# Interface substitutions in a nanobody designed against 8-oxo-dGTP diphosphatase 1

Target, 8-oxo-dGTP diphosphatase 1: MILAAGKVCVIHRPDYEDWSLPKGKLDEGESHEDAALREVHEETGLRCTLGAELSPQQYVDRKGRPKTVRWWAMAVVDDEGLTPSDEVDERRWIPVAEAEALLDYEHDRALVREALASADRA

Starting nanobody (numbered sequentially, without an antibody scheme): EVQLVESGGGVVQPGRSLRLSCAASGFRFSPRVMHWVRQAPGKGLEWIGNIYARGRTDYNPSLKSLVTISRDDSTNTLYLQMNSLRAEDTAIYYCARDTSFSDGLDYWGKGTLVTVSS

Structure prediction before any mutation:
């Protein structure tokens, strides 16, 4: 989850017709941290640093195998610009308080709520 | 609460056709990719196929000549049409909701049993 100046970066996927947080899978031999940074860069054009780890997501794949997804808050170091692709055709910066209405997935909305709660305590 | 309820199962003769339904509630159905998966007695899960928000479908290559997946977003309903049923198609058939990962399913129905018996 990429945060800057009270906004979160969300992406649009044309095949799904959805809005979601940037995410992806490990490559062979890759740490979870490296995969998160690589996927964010590939999907958004943003180079980031990792911040706090957020609530993990769990699901079961089509073969019945349990999977765990690790999530991090991220800060932007550089913006190389989005190169639209078949996987991601748009990115948008949305105020964190407004992002839940746009995001299509419950876990993504839960992550935004988690970020808001942390900000209130700070 | 997310709910997926399959129906339309039962005993059917070989060579006949059957249409299964999956009623969805508790989430925004129209943008979600939906899947059908089955499990024959004593076997592992077998993916049947999926359908995207715009209606594009992908199928398990071994089943694609026998099945058609469709959806009706006005009634929040997913369908599986099966033709030329065989004894090996006897299974519990589940609908499932895509997690936004290419291999992930986060909610499953309880399933509907299809028995193909002569």

All structures and effects on binding were computed, and none was tested by experiment.

## Charged contacts around the three CDRs

The first variant carried histidine in place of Asp103 in CDR3. The aspartate had formed salt bridges with target Lys25 and Lys67, a hydrogen bond to Tyr59 and a main-chain hydrogen bond with Arg62, while lying against the like-charged Asp61. The variant scored about level with the starting design, which remained the running best. No reliable pose emerged to explain the tie.

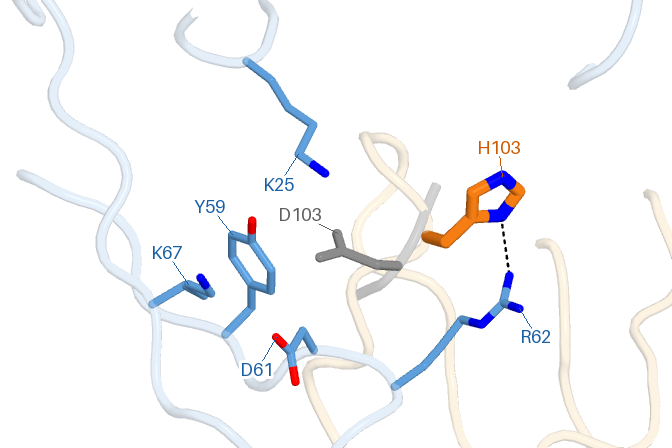
Histidine (orange) in place of binder Asp103 (gray), with target Lys25, Tyr59, Asp61, Arg62 and Lys67 (blue). Only one of the repeated predictions is pictured each time, with dashes for its possible hydrogen bonds; a bond that most other predictions lack is treated as absent in the text.

The next variant combined tryptophan in place of Arg32 in CDR1 with glutamate in place of Ser100 in CDR3. Both original residues had rested on target Tyr105, and the serine had hydrogen-bonded to target Lys23 and, through its backbone, Arg13. Predicted affinity was lower. The pose was uncertain, and the loss could not be assigned to either substitution.

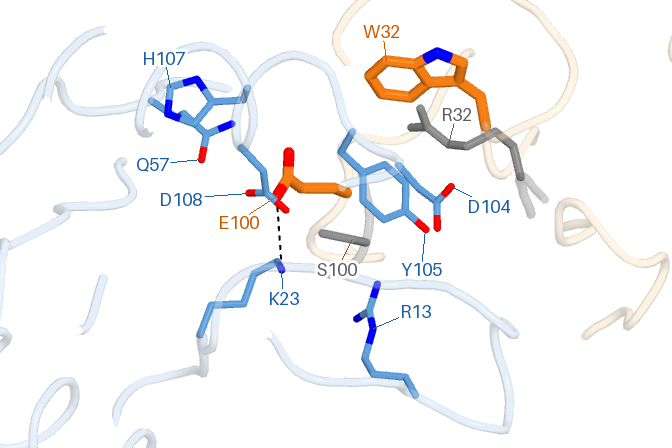
Tryptophan and glutamate in place of binder Arg32 and Ser100, with target Arg13, Lys23 and Tyr105.

In CDR2, lysine in place of Arg54 altered a residue that had packed against target Glu17 and paired with its charge. Predicted affinity was essentially unchanged, and arginine was retained. Lysine kept the packing without the salt bridge, suggesting that this ion pair contributed little.

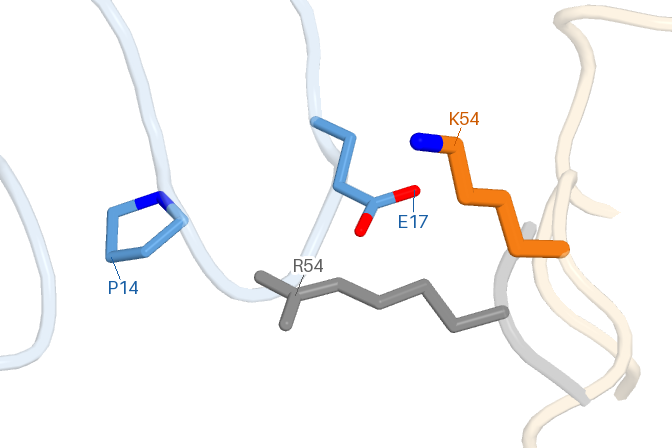
Lysine in place of binder Arg54, with target Pro14 and Glu17.

CDR1 then received arginine in place of Phe29, which had lacked a stable target contact, and leucine in place of Arg32, which had lain against target Tyr105. This variant scored above the starting design and became the running best. Arg29 formed a salt bridge with target Asp104, and Leu32 packed against the same residue. Binder Arg28 also met target Arg109, while binder Ser102 lost its hydrogen bond to target Lys25. Moving a positive charge within reach of the aspartate plausibly helped, although neither substitution was tested alone.

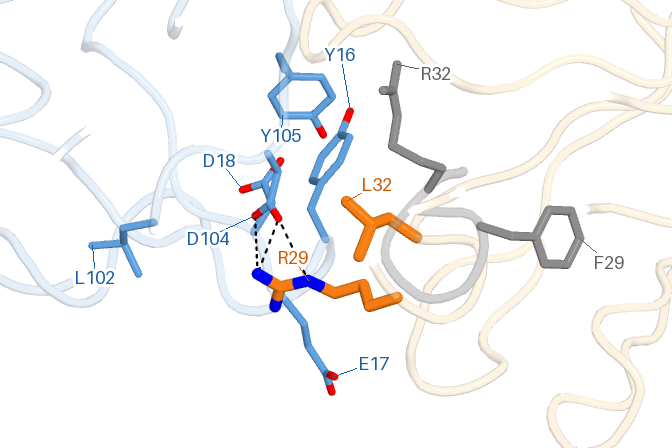
Arginine and leucine in place of binder Phe29 and Arg32, with target Asp104 and Tyr105.

## The loops facing target Tyr16, Lys23 and Tyr59

Two CDR3 substitutions followed: glutamine in place of Asp98, which had packed against target Tyr16, and proline in place of Ser102, which had only grazed target Tyr16, Lys25 and Arg62. Predicted affinity was higher, and both were carried forward. Pro102 took over the packing against Tyr16 as Gln98 drew away. Binder Ser100 gained packing with target Lys23, and binder Phe101 with target Gly24 and Lys25, although the salt bridge from binder Arg56 to target Asp15 disappeared. Proline may have stiffened the loop while offering the tyrosine a nonpolar surface, but its effect was not isolated.

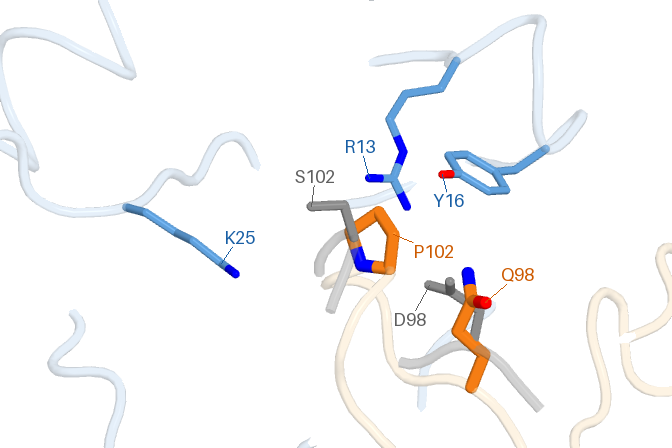
Glutamine and proline in place of binder Asp98 and Ser102, with target Arg13, Tyr16 and Lys25.

Tyrosine in place of Gly104 added a side chain where CDR3 had skimmed target Tyr59, Val60 and Asp61. The variant scored far below the running best. The new ring packed against Tyr59, but binder Thr99 lost that contact. Binder residues 99–101 engaged target His107 and gave up some packing with Lys23 and Gly24. The added bulk probably displaced the neighboring stretch of loop.

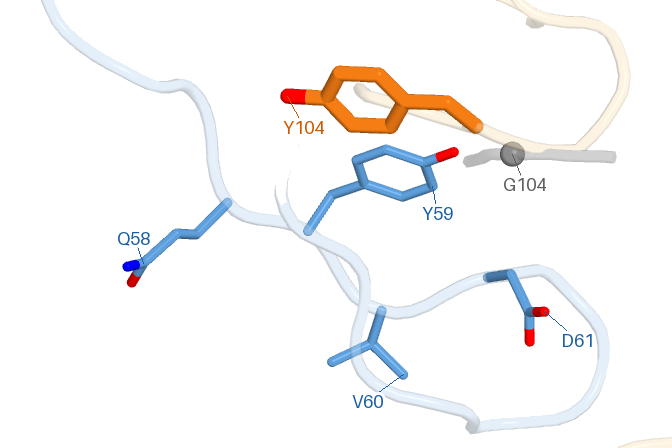
Tyrosine in place of binder Gly104, with target Gln58, Tyr59, Val60 and Asp61.

Next came isoleucine in place of Ser100, which had sat against target Lys23 and Tyr105 with its backbone bonded to Arg13. This variant underperformed in silico. Isoleucine preserved those contacts and reached target Ser20, but binder Phe101 parted from target Gly24 and Lys25. The larger side chain may have kept the adjacent ring from seating fully.

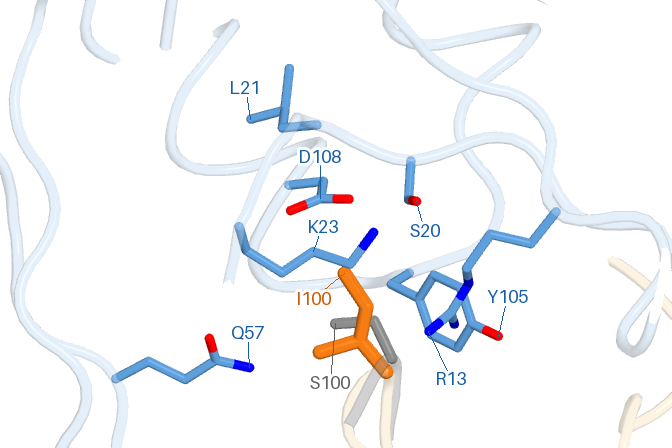
Isoleucine in place of binder Ser100, with target Arg13, Ser20, Lys23 and Tyr105.

Tyrosine in place of Val33 enlarged a CDR1 residue that had packed against target Tyr16. Predicted affinity was far higher, and the variant became the running best. Tyr33 kept the packing and added a hydrogen bond to the Tyr16 backbone. Binder Arg29 also gained hydrogen bonds to the backbone of target Glu100 and Leu103 and packing against Arg109, while CDR2 lost some packing. Tyrosine likely suited the site by combining an aromatic surface with a hydroxyl able to reach the main chain.

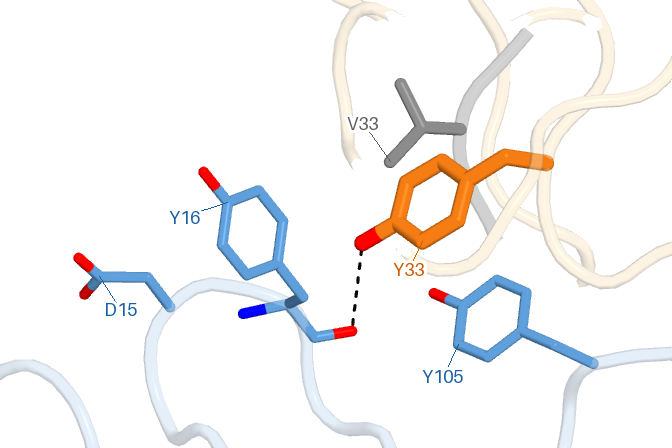
Tyrosine in place of binder Val33, with target Asp15, Tyr16 and Tyr105.

## CDR3 and the neighboring CDR1 contacts

Glutamine in place of Asp103 neutralized a residue that had paired with target Lys25, lain near Asp61 and bonded to the Arg62 backbone. The variant underperformed by a wide margin in silico. Glutamine kept the backbone bond and packed against Arg62, but the salt bridge was gone, and binder Tyr52 lost contacts with target Glu17. Because histidine had been tolerated here in the starting design, charge alone seemed an incomplete explanation, and the cost may have depended on the remodeled loop.

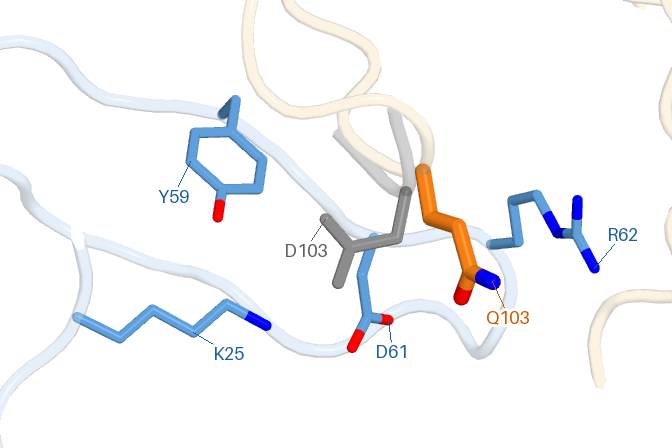
Glutamine in place of binder Asp103, with target Lys25, Tyr59, Asp61 and Arg62.

Another variant paired aspartate in place of Tyr33, the partner of target Tyr16, with alanine in place of Ser100, which had contacted target Arg13, Lys23 and Tyr105. Predicted affinity was far lower. Alanine reproduced the serine's contacts, whereas Asp33 hardly reached Tyr16 and binder Arg29 lost its hydrogen bonds to the target backbone. This pattern pointed toward the missing aromatic ring, without excluding a contribution from alanine.

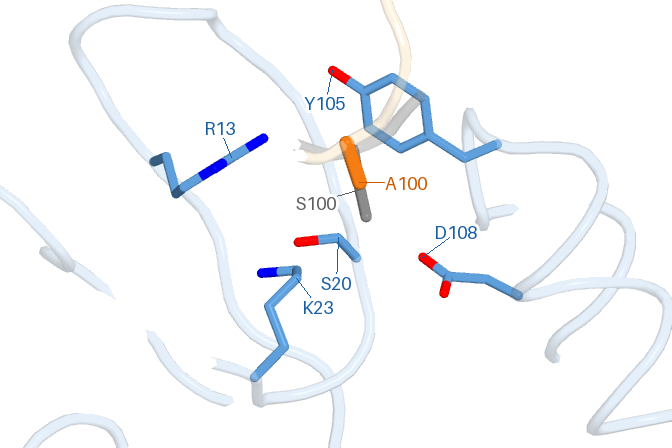
Alanine in place of binder Ser100, with target Arg13, Lys23 and Tyr105.

Near the end of CDR3, leucine in place of Asp106 changed a residue that had rested against target Tyr59. The result scored far below the running best. Leucine found no lasting contact, and binder Arg29 exchanged its bonds to the target backbone for a salt bridge with target Asp104. The short, polar aspartate may have supported a loop position that a hydrophobic side chain could not.

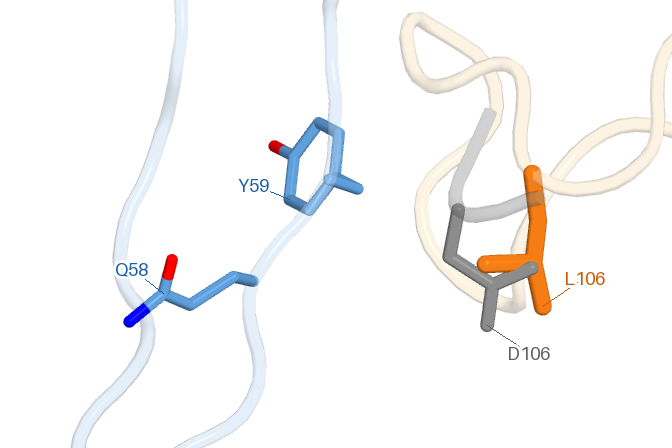
Leucine in place of binder Asp106, with target Gln58 and Tyr59.

Tyrosine in place of Gln98 was then combined with glutamate in place of Asp103. The glutamine had only brushed target Tyr105, while the aspartate had engaged target Lys25 and Arg62. Predicted affinity was much lower. Without a dependable pose, the cause remained unresolved, although keeping a negative charge at position 103 had not been enough in this combination.

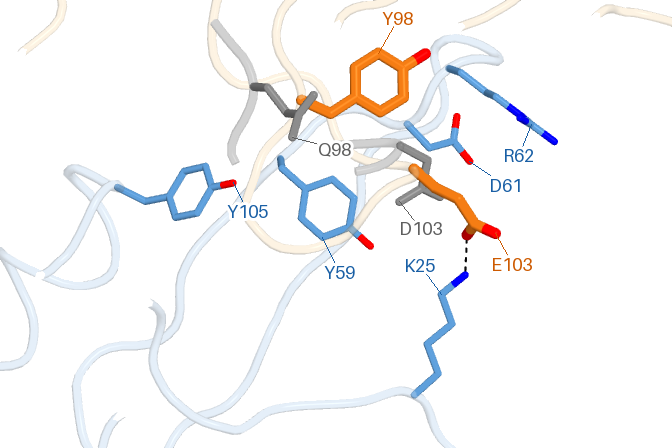
Tyrosine and glutamate in place of binder Gln98 and Asp103, with target Lys25, Arg62 and Tyr105.

Serine in place of Thr99 removed a methyl group from a CDR3 residue that had packed against target Tyr59. In silico, the variant underperformed heavily. Serine lost that packing and made only glancing contact with target Arg13, Tyr16 and Tyr105. The pose shifted, and binder Arg29 again released the target backbone. The methyl group thus appeared to help position the nanobody as a whole.

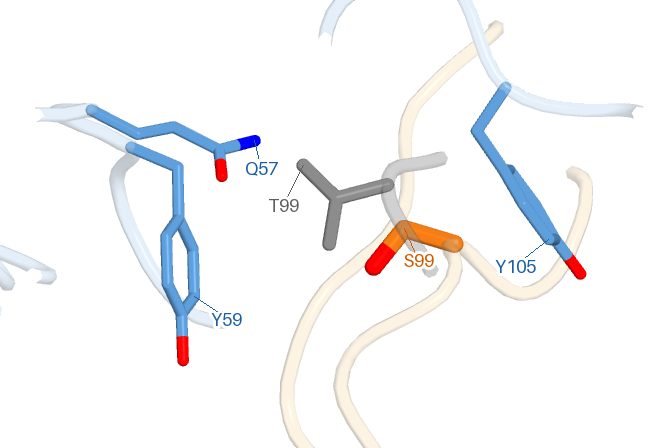
Serine in place of binder Thr99, with target Gln57, Tyr59 and Tyr105.

## CDR3 packing and the helical edge of the site

Asparagine in place of Arg28 in CDR1 came together with tryptophan in place of Pro102. The arginine had lain against the like-charged target Arg113, and the proline against target Tyr16. The pair scored far below the running best and could not be placed confidently on the target. Exchanging a compact, rigid residue for a bulky one might have distorted CDR3, but no contacts were available to support this.

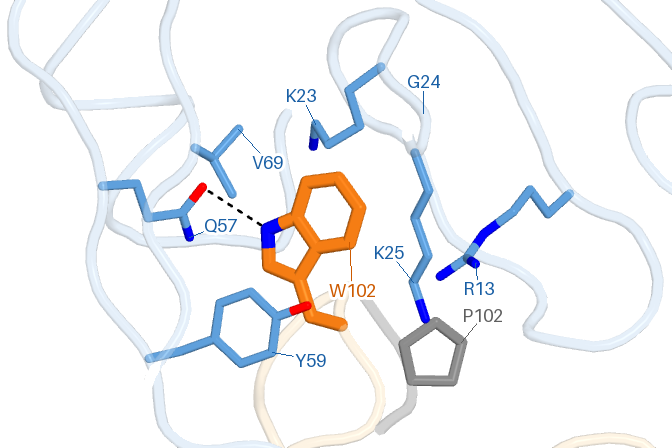
Tryptophan in place of binder Pro102, with target Lys23, Gly24, Lys25 and Tyr59.

Tyrosine in place of Phe101 added a hydroxyl to a ring surrounded by target Lys23, Gly24, Lys25, Tyr59 and Val69. Predicted affinity was far lower. The ring kept all these neighbors and gained a hydrogen bond to the Gly24 backbone. Elsewhere, binder Leu32 lost packing with target Asp18, and binder Tyr52 and Arg56 lost contacts with target Glu17. Burying and accommodating the hydroxyl may have cost more than its bond returned.

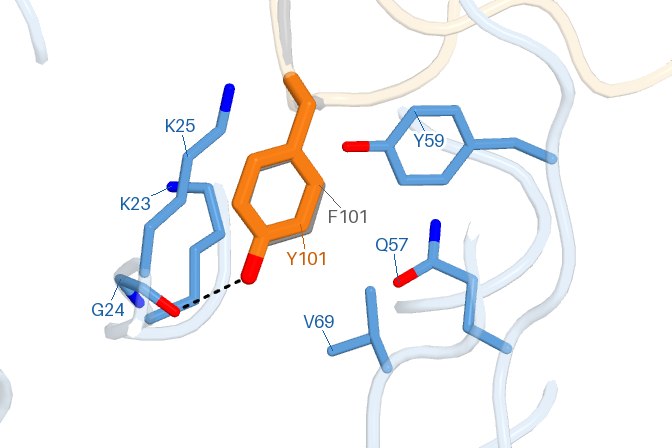
Tyrosine in place of binder Phe101, with target Lys23, Gly24, Lys25, Tyr59 and Val69.

Asparagine in place of Arg28 recurred, now with phenylalanine in place of Asp106. The original residues had touched target Arg113 and Tyr59, respectively. This variant greatly underperformed in silico. Asn28 only skimmed target Arg109, Phe106 held no persistent contact, and binder Arg29 lost contacts with target Glu100 and Arg109. The outcome resembled that of leucine at position 106, consistent with a poor fit for hydrophobic residues there, though asparagine may have contributed.

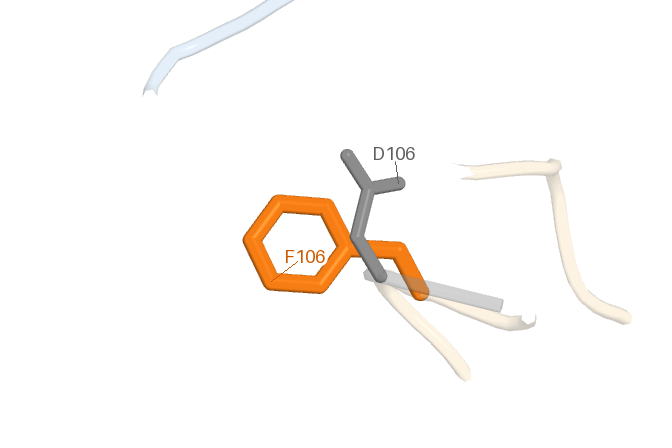
Phenylalanine in place of binder Asp106, with the earlier binder overlaid on the new pose and no target residue close enough to draw.

Aspartate in place of Arg28, beside target Arg113, was paired with glutamate in place of Ser100, beside target Arg13, Lys23 and Tyr105. The variant scored below the running best. Asp28 formed a salt bridge with target Arg109 but approached target Glu100 and Glu106. The new glutamate kept the serine's contacts and hydrogen-bonded to target Gln57, yet lay near target Asp108. Repulsion at either site may have outweighed the added bonds.

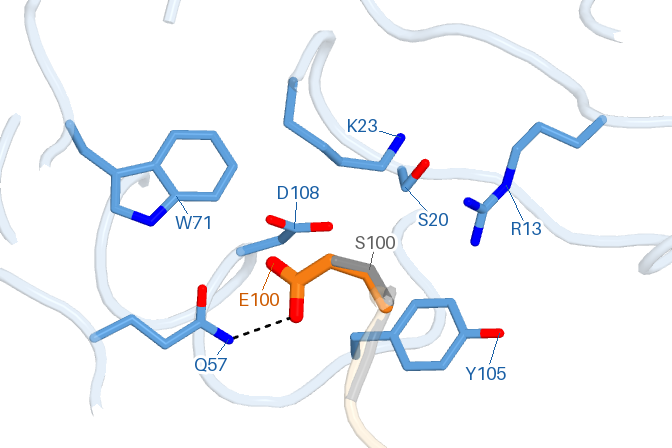
Glutamate in place of binder Ser100, with target Arg13, Lys23, Gln57, Tyr105 and Asp108.

## The interface as a whole

The best design overall carried Arg29, Leu32, Tyr33, Gln98 and Pro102, and its predicted affinity was far higher than that of the starting nanobody.

Final sequence: EVQLVESGGGVVQPGRSLRLSCAASGFRRSPLYMHWVRQAPGKGLEWIGNIYARGRTDYNPSLKSLVTISRDDSTNTLYLQMNSLRAEDTAIYYCARQTSFPDGLDYWGKGTLVTVSS

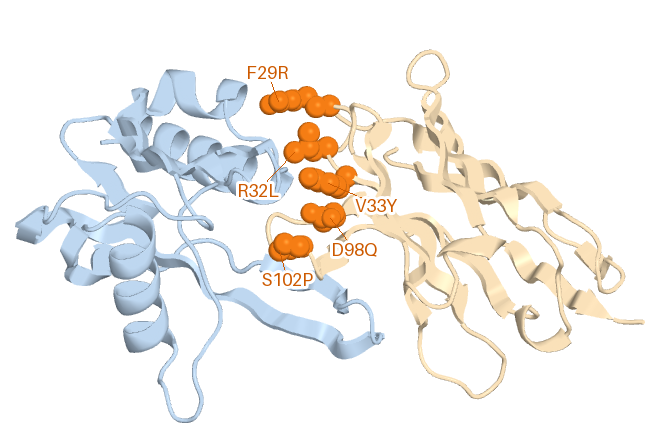
The final complex, with the target in pale blue, the binder in pale orange and the substituted side chains as orange spheres.

The predictions favored a closely fitted CDR3. Binder Phe101 supplied a nonpolar ring between target residues 23–25, Tyr59 and Val69, with a small serine beside it at position 100. Binder Thr99 and Asp106 rested on target Tyr59, glycine at 104 appeared to leave room for that packing, and binder Asp103 paired with target Lys25.

In CDR1, the clearest preference was for tyrosine at position 33, which both packed against and hydrogen-bonded to target Tyr16. Arginine at 29 with leucine at 32, near target Asp104, was favored as a pair, as was glutamine at 98 with proline at 102 in CDR3. Position 54 accepted either arginine or lysine.

The predictions disfavored added bulk at binder positions 100 and 104, serine at 99, a ring hydroxyl at 101, glutamine at 103, hydrophobic residues at 106, and acids introduced together at 28 and 100. Overall, they favored new contacts that left the central CDR3 packing and its supporting CDR1 contacts in place.